Shaping a nanobody against an ArsR/SmtB family regulator

A single tryptophan stood in a loop at the site we will examine, among leucine-rich helices and a stretch of chain near the C-terminus. The target was a metalloregulator, an ArsR/SmtB family transcription factor from Rhizobiaceae, and the binder was a nanobody. Every structure and outcome here was computed, with no affinity measurement behind it.

The target sequence was: MRDDPGSVFNEPALFLQALANGRRLHVLTLLNQAEWDVTSLAAAVGLSQSALSQHLAKLKAAGLVTIRREAQTIWYRCNSKAVNDILMLLALKFHVPADTSEAA

The starting nanobody was: QVQLVESGGGLVQAGGSLRLSCAASGSTSSIDLMGWYRQAPGKQRDFLAVIDTSGSTLYADSVKGRFTISRDNAKNTAYLQMNSLKVEDTAVYYCAALPLLSIYESYWGQGTQVTVSS

A model of the two together, with the target as the first chain:
Amino acid sequence: MRDDPGSVFNEPALFLQALANGRRLHVLTLLNQAEWDVTSLAAAVGLSQSALSQHLAKLKAAGLVTIRREAQTIWYRCNSKAVNDILMLLALKFHVPADTSEAA
Amino acid sequence: QVQLVESGGGLVQAGGSLRLSCAASGSTSSIDLMGWYRQAPGKQRDFLAVIDTSGSTLYADSVKGRFTISRDNAKNTAYLQMNSLKVEDTAVYYCAALPLLSIYESYWGQGTQVTVSS
Repeated sequence: MRDDPGSVFNEPALFLQALANGRRLHVLTLLNQAEWDVTSLAAAVGLSQSALSQHLAKLKAAGLVTIRREAQTIWYRCNSKAVNDILMLLALKFHVPADTSEAA
Repeated sequence: QVQLVESGGGLVQAGGSLRLSCAASGSTSSIDLMGWYRQAPGKQRDFLAVIDTSGSTLYADSVKGRFTISRDNAKNTAYLQMNSLKVEDTAVYYCAALPLLSIYESYWGQGTQVTVSS
């Protein structure tokens, strides 16, 4: 029987790799809150639609976003509990008080 | 800018209950997470509970089962129901809010004293 311990870490590593980008974290944070179409989401994250579409493709390939088609509009959402939990942990770890607007 | 005002603190007997409220005002449409922390004299500020706009929660192990966080999105208000209070729950309790578009910025209330007497 073949035993490859490295292979059990492949899916977790791909999951983390999909999250390992500041733009994709921002996109996932918004998609965790509501459905977004490409036009409105691109404006919210400050990307061109083509750059956003490349990020959405990576997230979709990782199984982290779902789509719903309505006429000519594609709506994206993230319903992943794993993503939600990681985003909550990141927010708790990395937030700084707003009233400490220092150069640091 | 988000302002937070806590209320509901005070003196309570061990075994008793208190309900804290945290009302947010200002740029509240962007608030994603609301949470509660506490700080006892001479100790670090400890995380207690957090809730997102969908009602998903995370609790510190030390308060799980005794404390319940909830929110009313229409009122931009979070609540902390504290049951079975112990003397070691004595602390200043702080509300925090993390706006949607400022994931690395947090807003804090002034704190409200909770004192649990035996």

Residues are numbered sequentially along each chain, without an antibody numbering scheme. Each candidate carried a few replacements in the nanobody and was compared with the reference, meaning the best design so far. At first that was the starting sequence, which could not be placed reliably on the target.

The first candidate combined Leu58Trp in CDR2 with Tyr104Gln in CDR3, and was predicted to bind more weakly. It added an aromatic ring to one loop and removed one from another. Neither it nor the reference had a dependable binding position, so no contact could explain the difference, and both replacements were dropped.

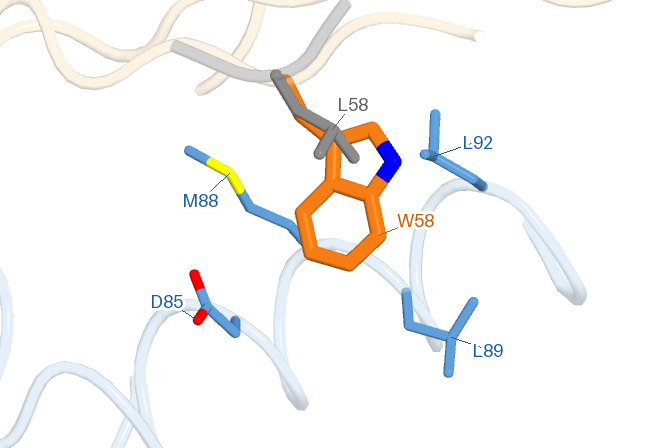
Leu58Trp is shown near target Asp85, Met88, Leu89 and Leu92, with the old side chain gray, the new one orange and the target's residues blue. Throughout, dashed lines are the polar contacts of just the one model drawn; some don't hold up in repeat predictions, and the text doesn't count them.

Leu98Thr and Glu105Val, both in CDR3, were computed to be unfavorable. One made a hydrophobic position smaller and more polar, while the other removed a negative charge. The nanobody's placement remained uncertain, leaving no structural explanation, and the starting sequence stayed the reference.

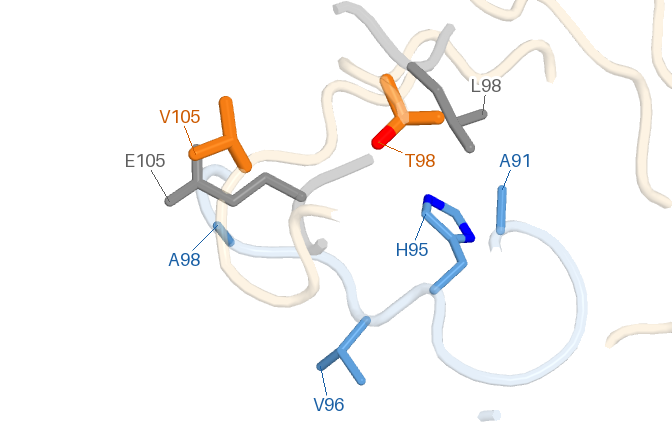
Glu105Val and Leu98Thr are shown with target Ala91, His95, Val96 and Ala98.

Next came Asp32Tyr in CDR1, Ser56Asn in CDR2 and Tyr104Trp in CDR3, which together were predicted to strengthen binding greatly. A well-defined complex now appeared. The binder's Tyr32 lay against target Thr29 and Gln33, its Asn56 against target Asn84, and its Trp104 against target His26. The larger rings plausibly offered more surface to bury, and the asparagine suited a polar neighbor, but the credit belonged to the group. This candidate became the reference.

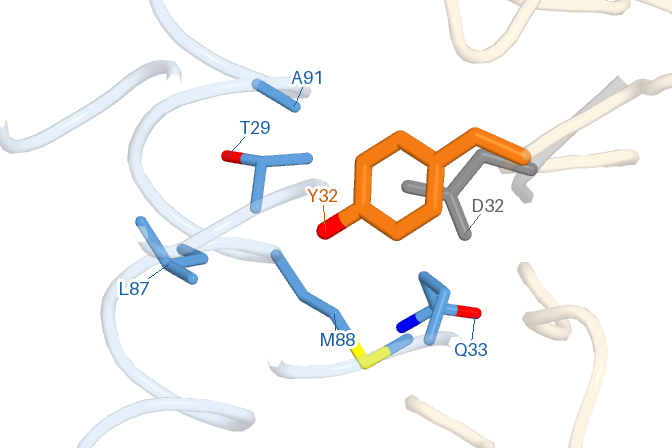
Asp32Tyr is shown with target Thr29, Gln33, Leu87, Met88 and Ala91.

Tyr32Thr with Leu101Phe in CDR3 was predicted to be severely damaging, and the defined arrangement vanished. Threonine was probably too short to cover target Thr29 and Gln33 as the tyrosine had. The binder's Leu101 had only grazed target His26, Leu30, Trp36 and Ala44, and a rigid ring may have fitted poorly there. Either replacement could have been responsible, and neither was kept.

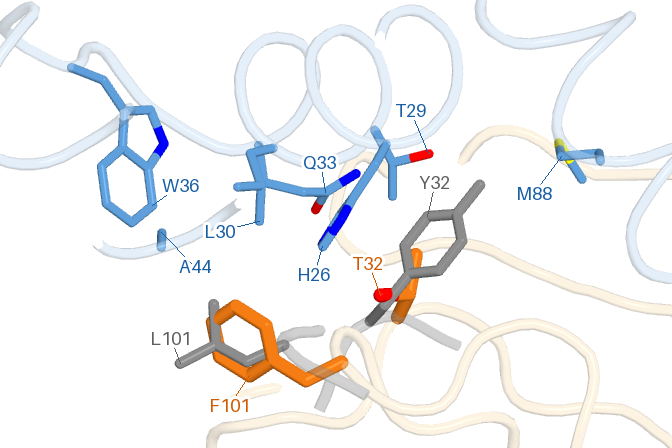
Leu101Phe and Tyr32Thr are shown with target His26, Thr29, Leu30, Gln33, Trp36 and Ala44.

The pair Tyr32Asp and Asn56Ser was predicted to destabilize the complex sharply. It removed the side chains that had rested on target Thr29, Gln33 and Asn84, and the nanobody could no longer be positioned with confidence. Notice that this was simply the starting sequence plus Trp104. The tryptophan alone was therefore insufficient, and the earlier gain had needed Tyr32, Asn56 or both.

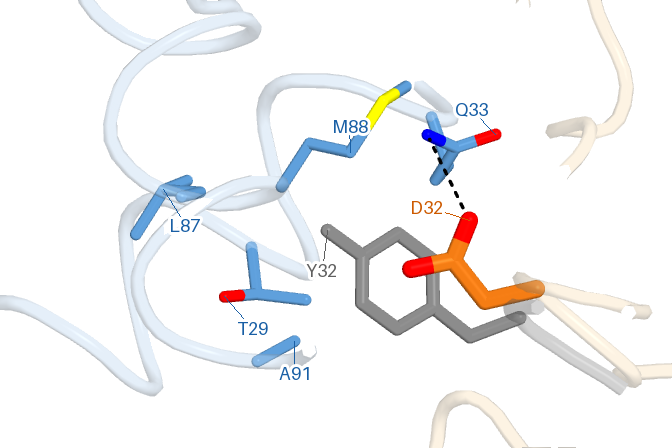
Tyr32Asp is shown beside target Thr29, Gln33, Leu87, Met88 and Ala91.

Within CDR2, Val50Ser and Asp52Glu were computed to be highly unfavorable, leaving no reliable model of the complex. The binder's Val50 had touched target Leu92, a hydrophobic partner poorly suited to serine. Its Asp52 had hydrogen-bonded to target Gln33 and Asn84. Glutamate kept the charge but added a carbon, which may have carried the carboxylate past the position where it could reach both amides.

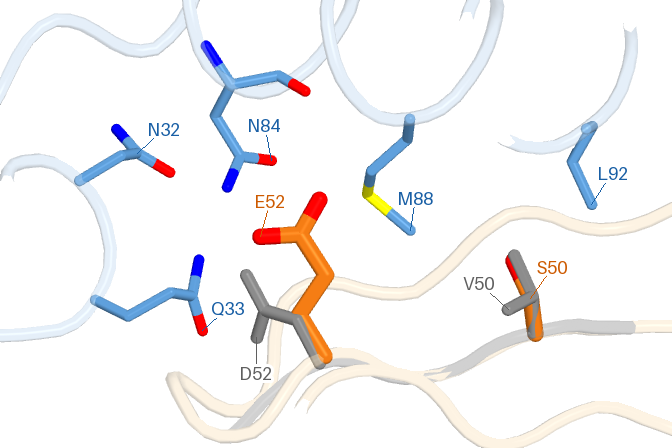
Asp52Glu and Val50Ser, overlaid on the reference's pose, are shown with target Asn32, Gln33, Asn84, Met88 and Leu92.

A candidate carrying Tyr32Leu, Asp52Tyr and Ser54Gly was predicted to bind far more weakly, and its placement was uncertain. Leucine lacked the flat ring that had covered target Thr29 and Gln33, while a bulky tyrosine was unlikely to reproduce the aspartate's hydrogen bonds. The binder's Ser54 in CDR2 had merely brushed target Gln33 and Arg77, making it the least obvious suspect, though the three effects could not be separated.

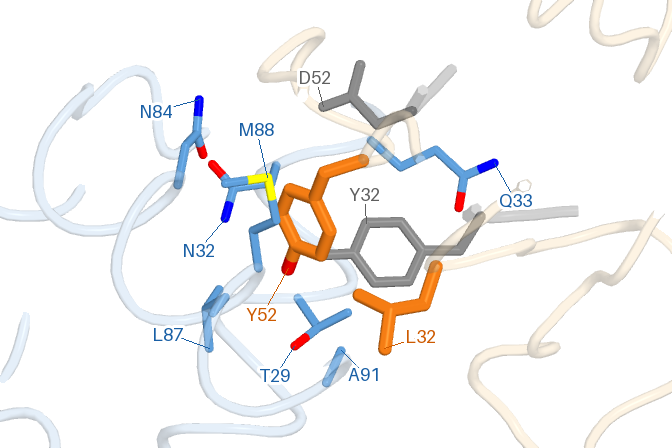
Asp52Tyr and Tyr32Leu are shown with target Thr29, Asn32, Gln33, Asn84, Leu87 and Met88.

Asn56Met together with Trp104His was predicted to weaken binding substantially. Methionine put a longer, nonpolar chain where an amide had met target Asn84, and histidine offered a smaller, more polar ring than the one that had met target His26. Here the nanobody failed to settle even with Tyr32 present, so that tyrosine could not hold the complex regardless of its companions.

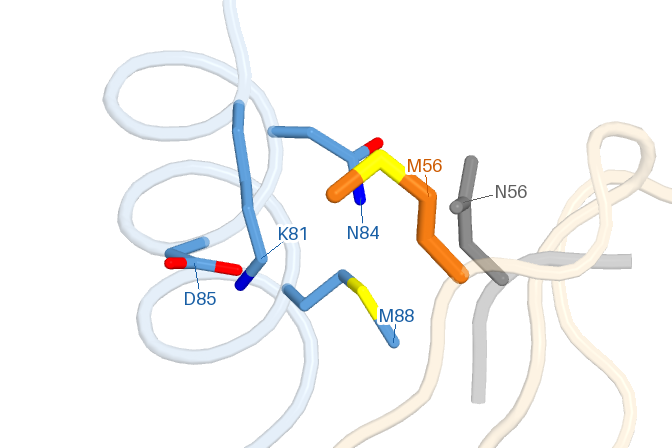
Asn56Met is shown near target Lys81, Asn84, Asp85 and Met88.

For Ser30Gly in CDR1, combined with Tyr32Asp and Trp104Gly, the predicted effect was strongly damaging. A complex was still modelled, but in a shifted position. The binder's Asp32 hardly reached target Gln33, and positions 30 and 104 made no lasting contact. Its Val50 left target Leu92, and its Asp52 lost the hydrogen bond to target Gln33. New contacts, from binder Leu58 to target Met88 and from binder Ser106 to target His95 and Pro97, evidently did not compensate.

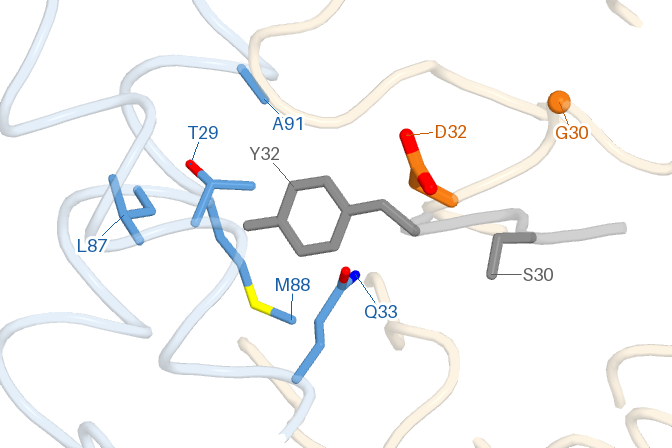
Tyr32Asp and Ser30Gly are shown with target Thr29, Gln33, Leu87, Met88 and Ala91.

Tyr32Asp and Trp104Gly, this time with Ile103Leu in CDR3, were computed to be very unfavorable. The binder's Ile103 had leaned on target His95, whereas the leucine found no stable partner. The nanobody shifted, bringing its Leu100 and Leu101 onto target Leu87, while its Asp52 and Thr53 lost hydrogen bonds to target Gln33. Both candidates lacking the two rings had thus loosened their hold on that glutamine, suggesting that the rings helped keep CDR2 aligned.

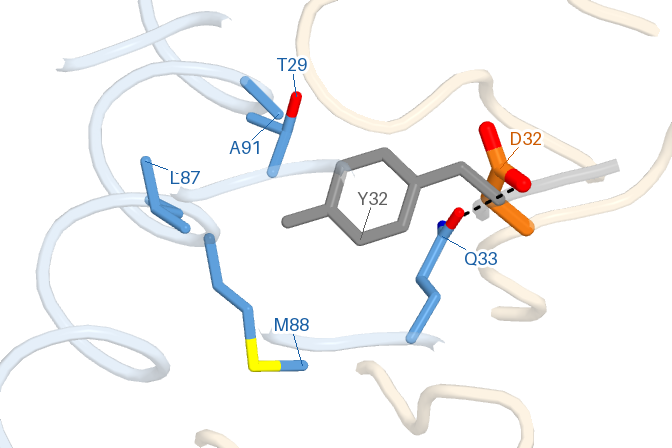
Tyr32Asp is shown in this candidate alongside target Thr29, Gln33, Leu87, Met88 and Ala91.

The combination of Tyr32Thr, Asn56Gly and Leu98Arg was predicted to destabilize the complex severely, and no trustworthy arrangement emerged. The first two replacements trimmed side chains that had met target Thr29, Gln33 and Asn84. The third put a long, charged chain where leucine had touched target His95 and Val96. Any of these could have contributed, and the design with Tyr32, Asn56 and Trp104 remained the reference.

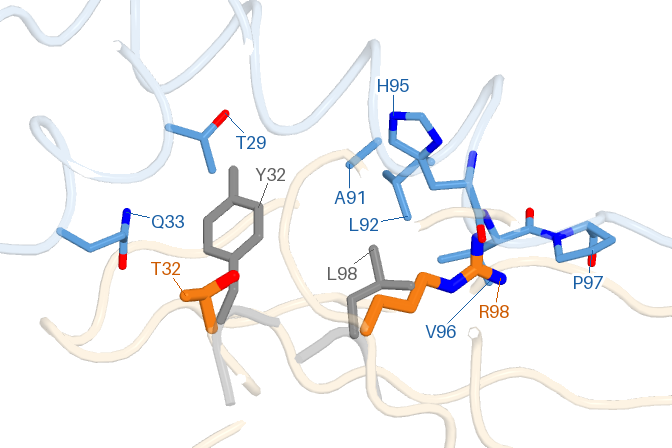
Leu98Arg and Tyr32Thr, overlaid on the reference's pose, are shown with target Thr29, Gln33, Leu92, His95 and Val96.

Leu58Lys and Leu98Val were predicted to be advantageous. The binder's Leu58 had only skimmed target Met88, Leu89 and Leu92, whereas the lysine lay against Met88, presumably using the hydrocarbon part of its chain. The smaller Val98 gave up the contacts with target His95 and Val96, and binder Tyr37 and Trp108 also left Val96 as the nanobody shifted.

In exchange, the backbone of binder Leu100 hydrogen-bonded to target His26, binder Ile103 settled against that same histidine, and binder Leu101 reached target Ala44. The benefit may have come from this reseating of CDR3 more than from either new side chain. Both replacements entered the reference.

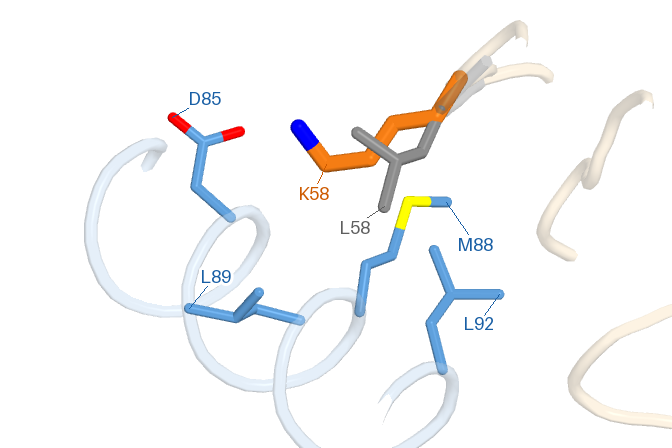
Leu58Lys is shown with target Asp85, Met88, Leu89 and Leu92.

With Ile103Pro and Glu105Val, the nanobody was predicted to bind more tightly. The proline kept the isoleucine's contacts with target His26 and Thr29 and may have stiffened the loop. The glutamate had scarcely met target Val96, while the valine made a nonpolar contact with target Ala98. The backbone hydrogen bond from binder Leu100 was lost, yet this candidate became the reference. Glu105Val had earlier belonged to an unfavorable pair, a reminder that a combined result says little about one member.

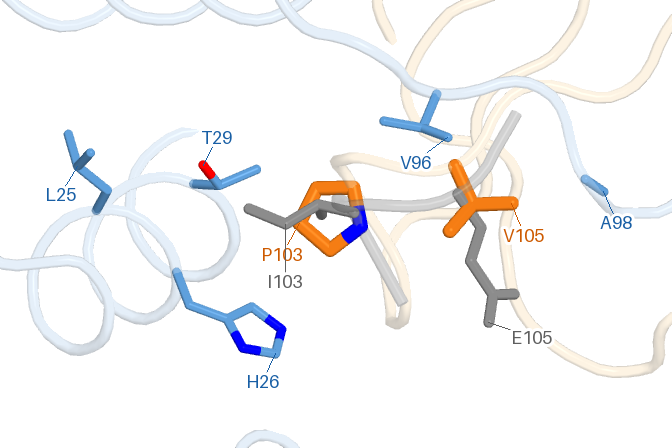
Ile103Pro and Glu105Val are shown with target Leu25, His26, Thr29, Val96 and Ala98.

Thr53Asp in CDR2 and Val105Ser were predicted to weaken binding markedly. The threonine had nestled against target Gln33 and hydrogen-bonded to it through both backbone and side chain, but the aspartate kept only the backbone bond. The serine lost touch with target Ala98. Elsewhere, binder Asp52 left target Met88, and binder Trp104 lost its contact with target Leu90 and its backbone bond to target Val96. Both regions appeared to loosen, despite a new contact between binder Trp108 and target Pro97.

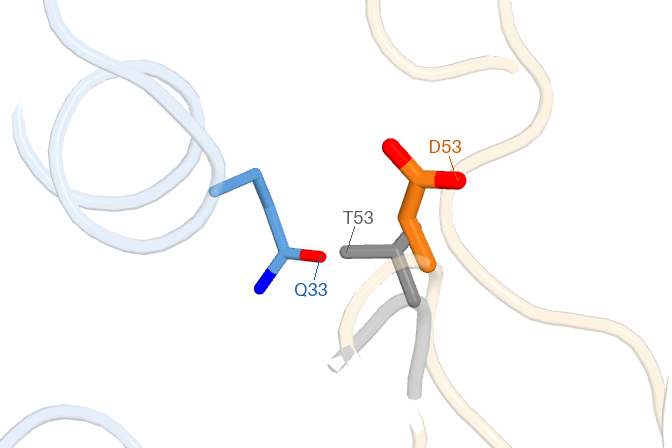
Thr53Asp is shown beside target Gln33.

Tyr32Asp paired with Pro103Ile was computed to be deeply unfavorable, and the binding position became uncertain. Both original side chains had touched target Thr29, the tyrosine also meeting Gln33 and the proline His26. Isoleucine had made the proline's contacts in an earlier reference, so losing the tyrosine was the likelier cause, although it was not tested alone.

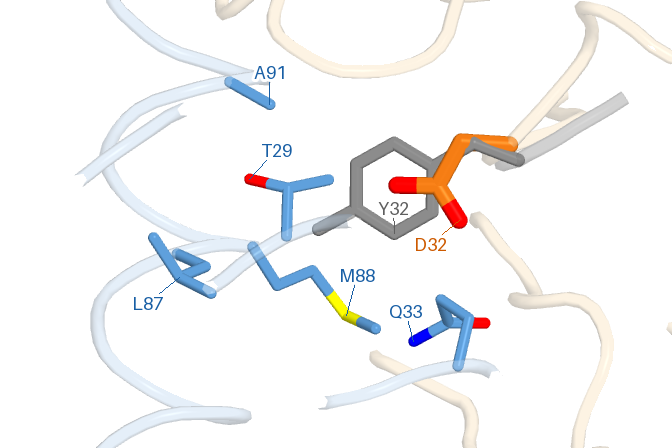
Tyr32Asp, overlaid on the reference's pose, is shown with target Thr29, Gln33, Leu87, Met88 and Ala91.

Leu33Phe in CDR1 and Ser106Ala in CDR3 were predicted to be heavily damaging. The phenylalanine actually pressed against target Met88 and Ala91, which the leucine had only approached. The alanine kept the backbone bonds to target Val96 and Ala98 and still touched His95, but lacked the hydroxyl that had hydrogen-bonded to that histidine. Binder Thr53 also fitted less closely against target Gln33. The missing bond or crowding by the ring may have mattered, though these modest changes did not fully explain so large a loss.

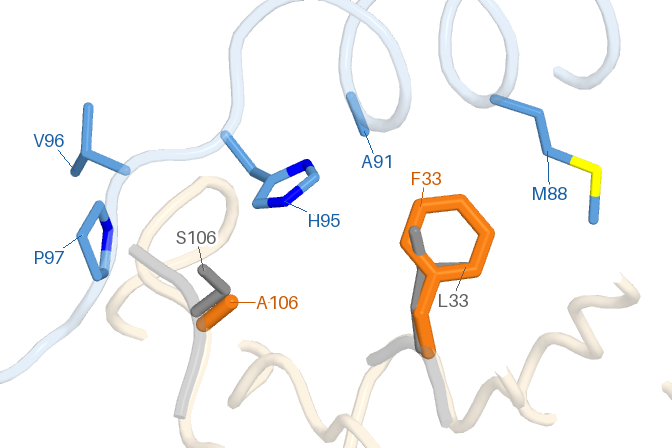
Ser106Ala and Leu33Phe are shown with target Met88, Ala91, His95, Val96 and Pro97.

Restoring three starting residues through Tyr32Asp, Asn56Ser and Trp104Tyr was predicted to destabilize the complex greatly. In the reference, binder Trp104 now sat against target Leu25, Leu90 and Ala91, a hydrophobic patch that tyrosine would probably fill less well. With the side chains facing target Thr29, Gln33 and Asn84 also changed, no convincing placement survived. The later improvements could not stand in for this trio.

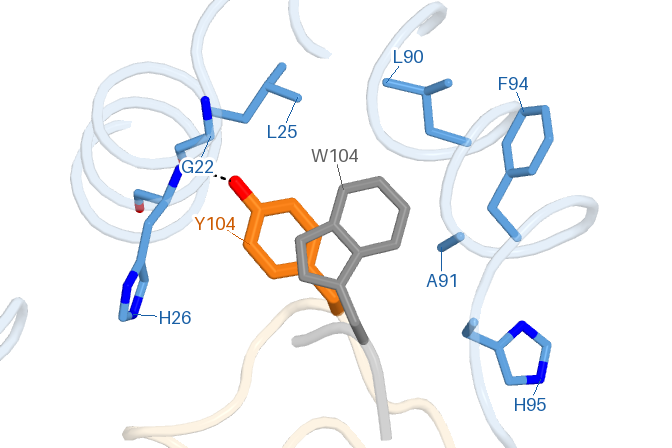
Trp104Tyr is shown with target Leu25, His26, Leu90, Ala91, Phe94 and His95.

Val50Asp with Trp104Asn was predicted to make the nanobody bind much more weakly, again without a dependable arrangement. The valine had lain against target Met88 and Leu92, where a carboxylate would be costly to bury. Asparagine was small and polar for the tryptophan's hydrophobic surroundings. Both changes plausibly removed nonpolar packing, and neither was retained.

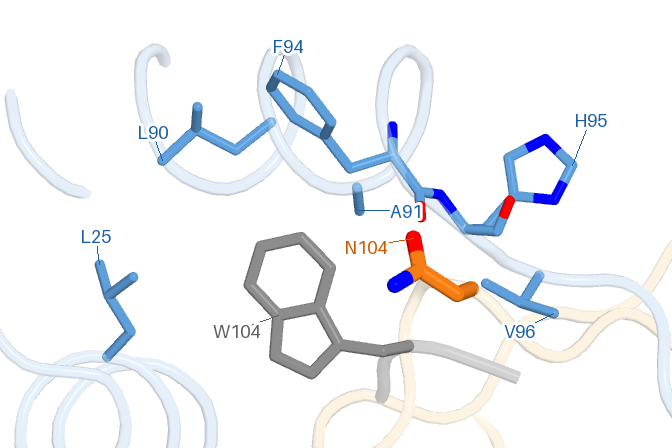
Trp104Asn, overlaid on the reference's pose, is shown with target Leu25, Leu90, Ala91, Phe94, His95 and Val96.

The best design overall therefore carried Asp32Tyr, Ser56Asn, Leu58Lys, Leu98Val, Ile103Pro, Tyr104Trp and Glu105Val. It had a confidently modelled interface and was predicted to bind far more tightly than the starting nanobody.

Its sequence was: QVQLVESGGGLVQAGGSLRLSCAASGSTSSIYLMGWYRQAPGKQRDFLAVIDTSGNTKYADSVKGRFTISRDNAKNTAYLQMNSLKVEDTAVYYCAAVPLLSPWVSYWGQGTQVTVSS

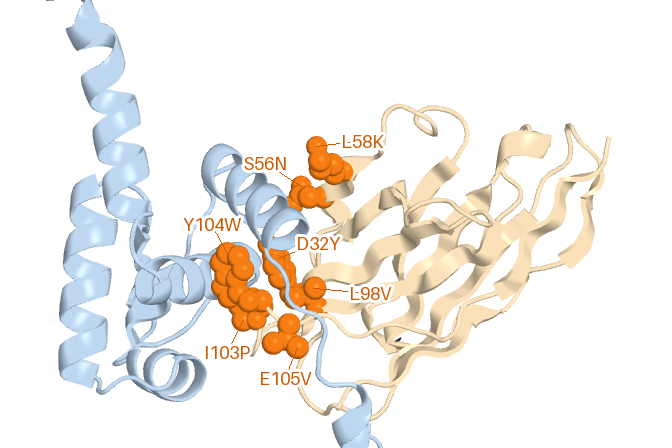
The whole final complex is shown with the target pale blue, the binder pale orange and the side chains that differ from the start as orange spheres.

So what did this target want? Around its Thr29, Gln33 and Asn84, the predictions favored a broad ring backed by short polar side chains. The binder's Tyr32 covered the threonine and glutamine, Asp52 hydrogen-bonded to both amides, Thr53 bonded to the glutamine, and Asn56 rested on the asparagine. At target Met88 and Leu92, they favored nonpolar surface, supplied by binder Val50, with framework Phe47 and the chain of Lys58 both on Leu92 in the final model.

In CDR3, they favored the large ring of Trp104 against target Leu25, Leu90 and Ala91, with Leu100, Leu101 and Pro103 covering the region around target His26, Thr29, Leu30 and Ala44. The binder's Trp104 and Ser106 paired backbone to backbone with the target's Val96 to Ala98 stretch, while the serine also bonded to target His95, and binder Val105 and Tyr107 flanked target Ala98.

The predictions argued against shrinking the binder's rings at 32 and 104, putting polar groups at 50, lengthening the side chain at 52, removing the hydroxyls at 53 and 106, or adding phenylalanine at 33 or 101. Because replacements always came in groups, each warning remained an inference, best supported at 32 and 104, where several different substitutes had been tried.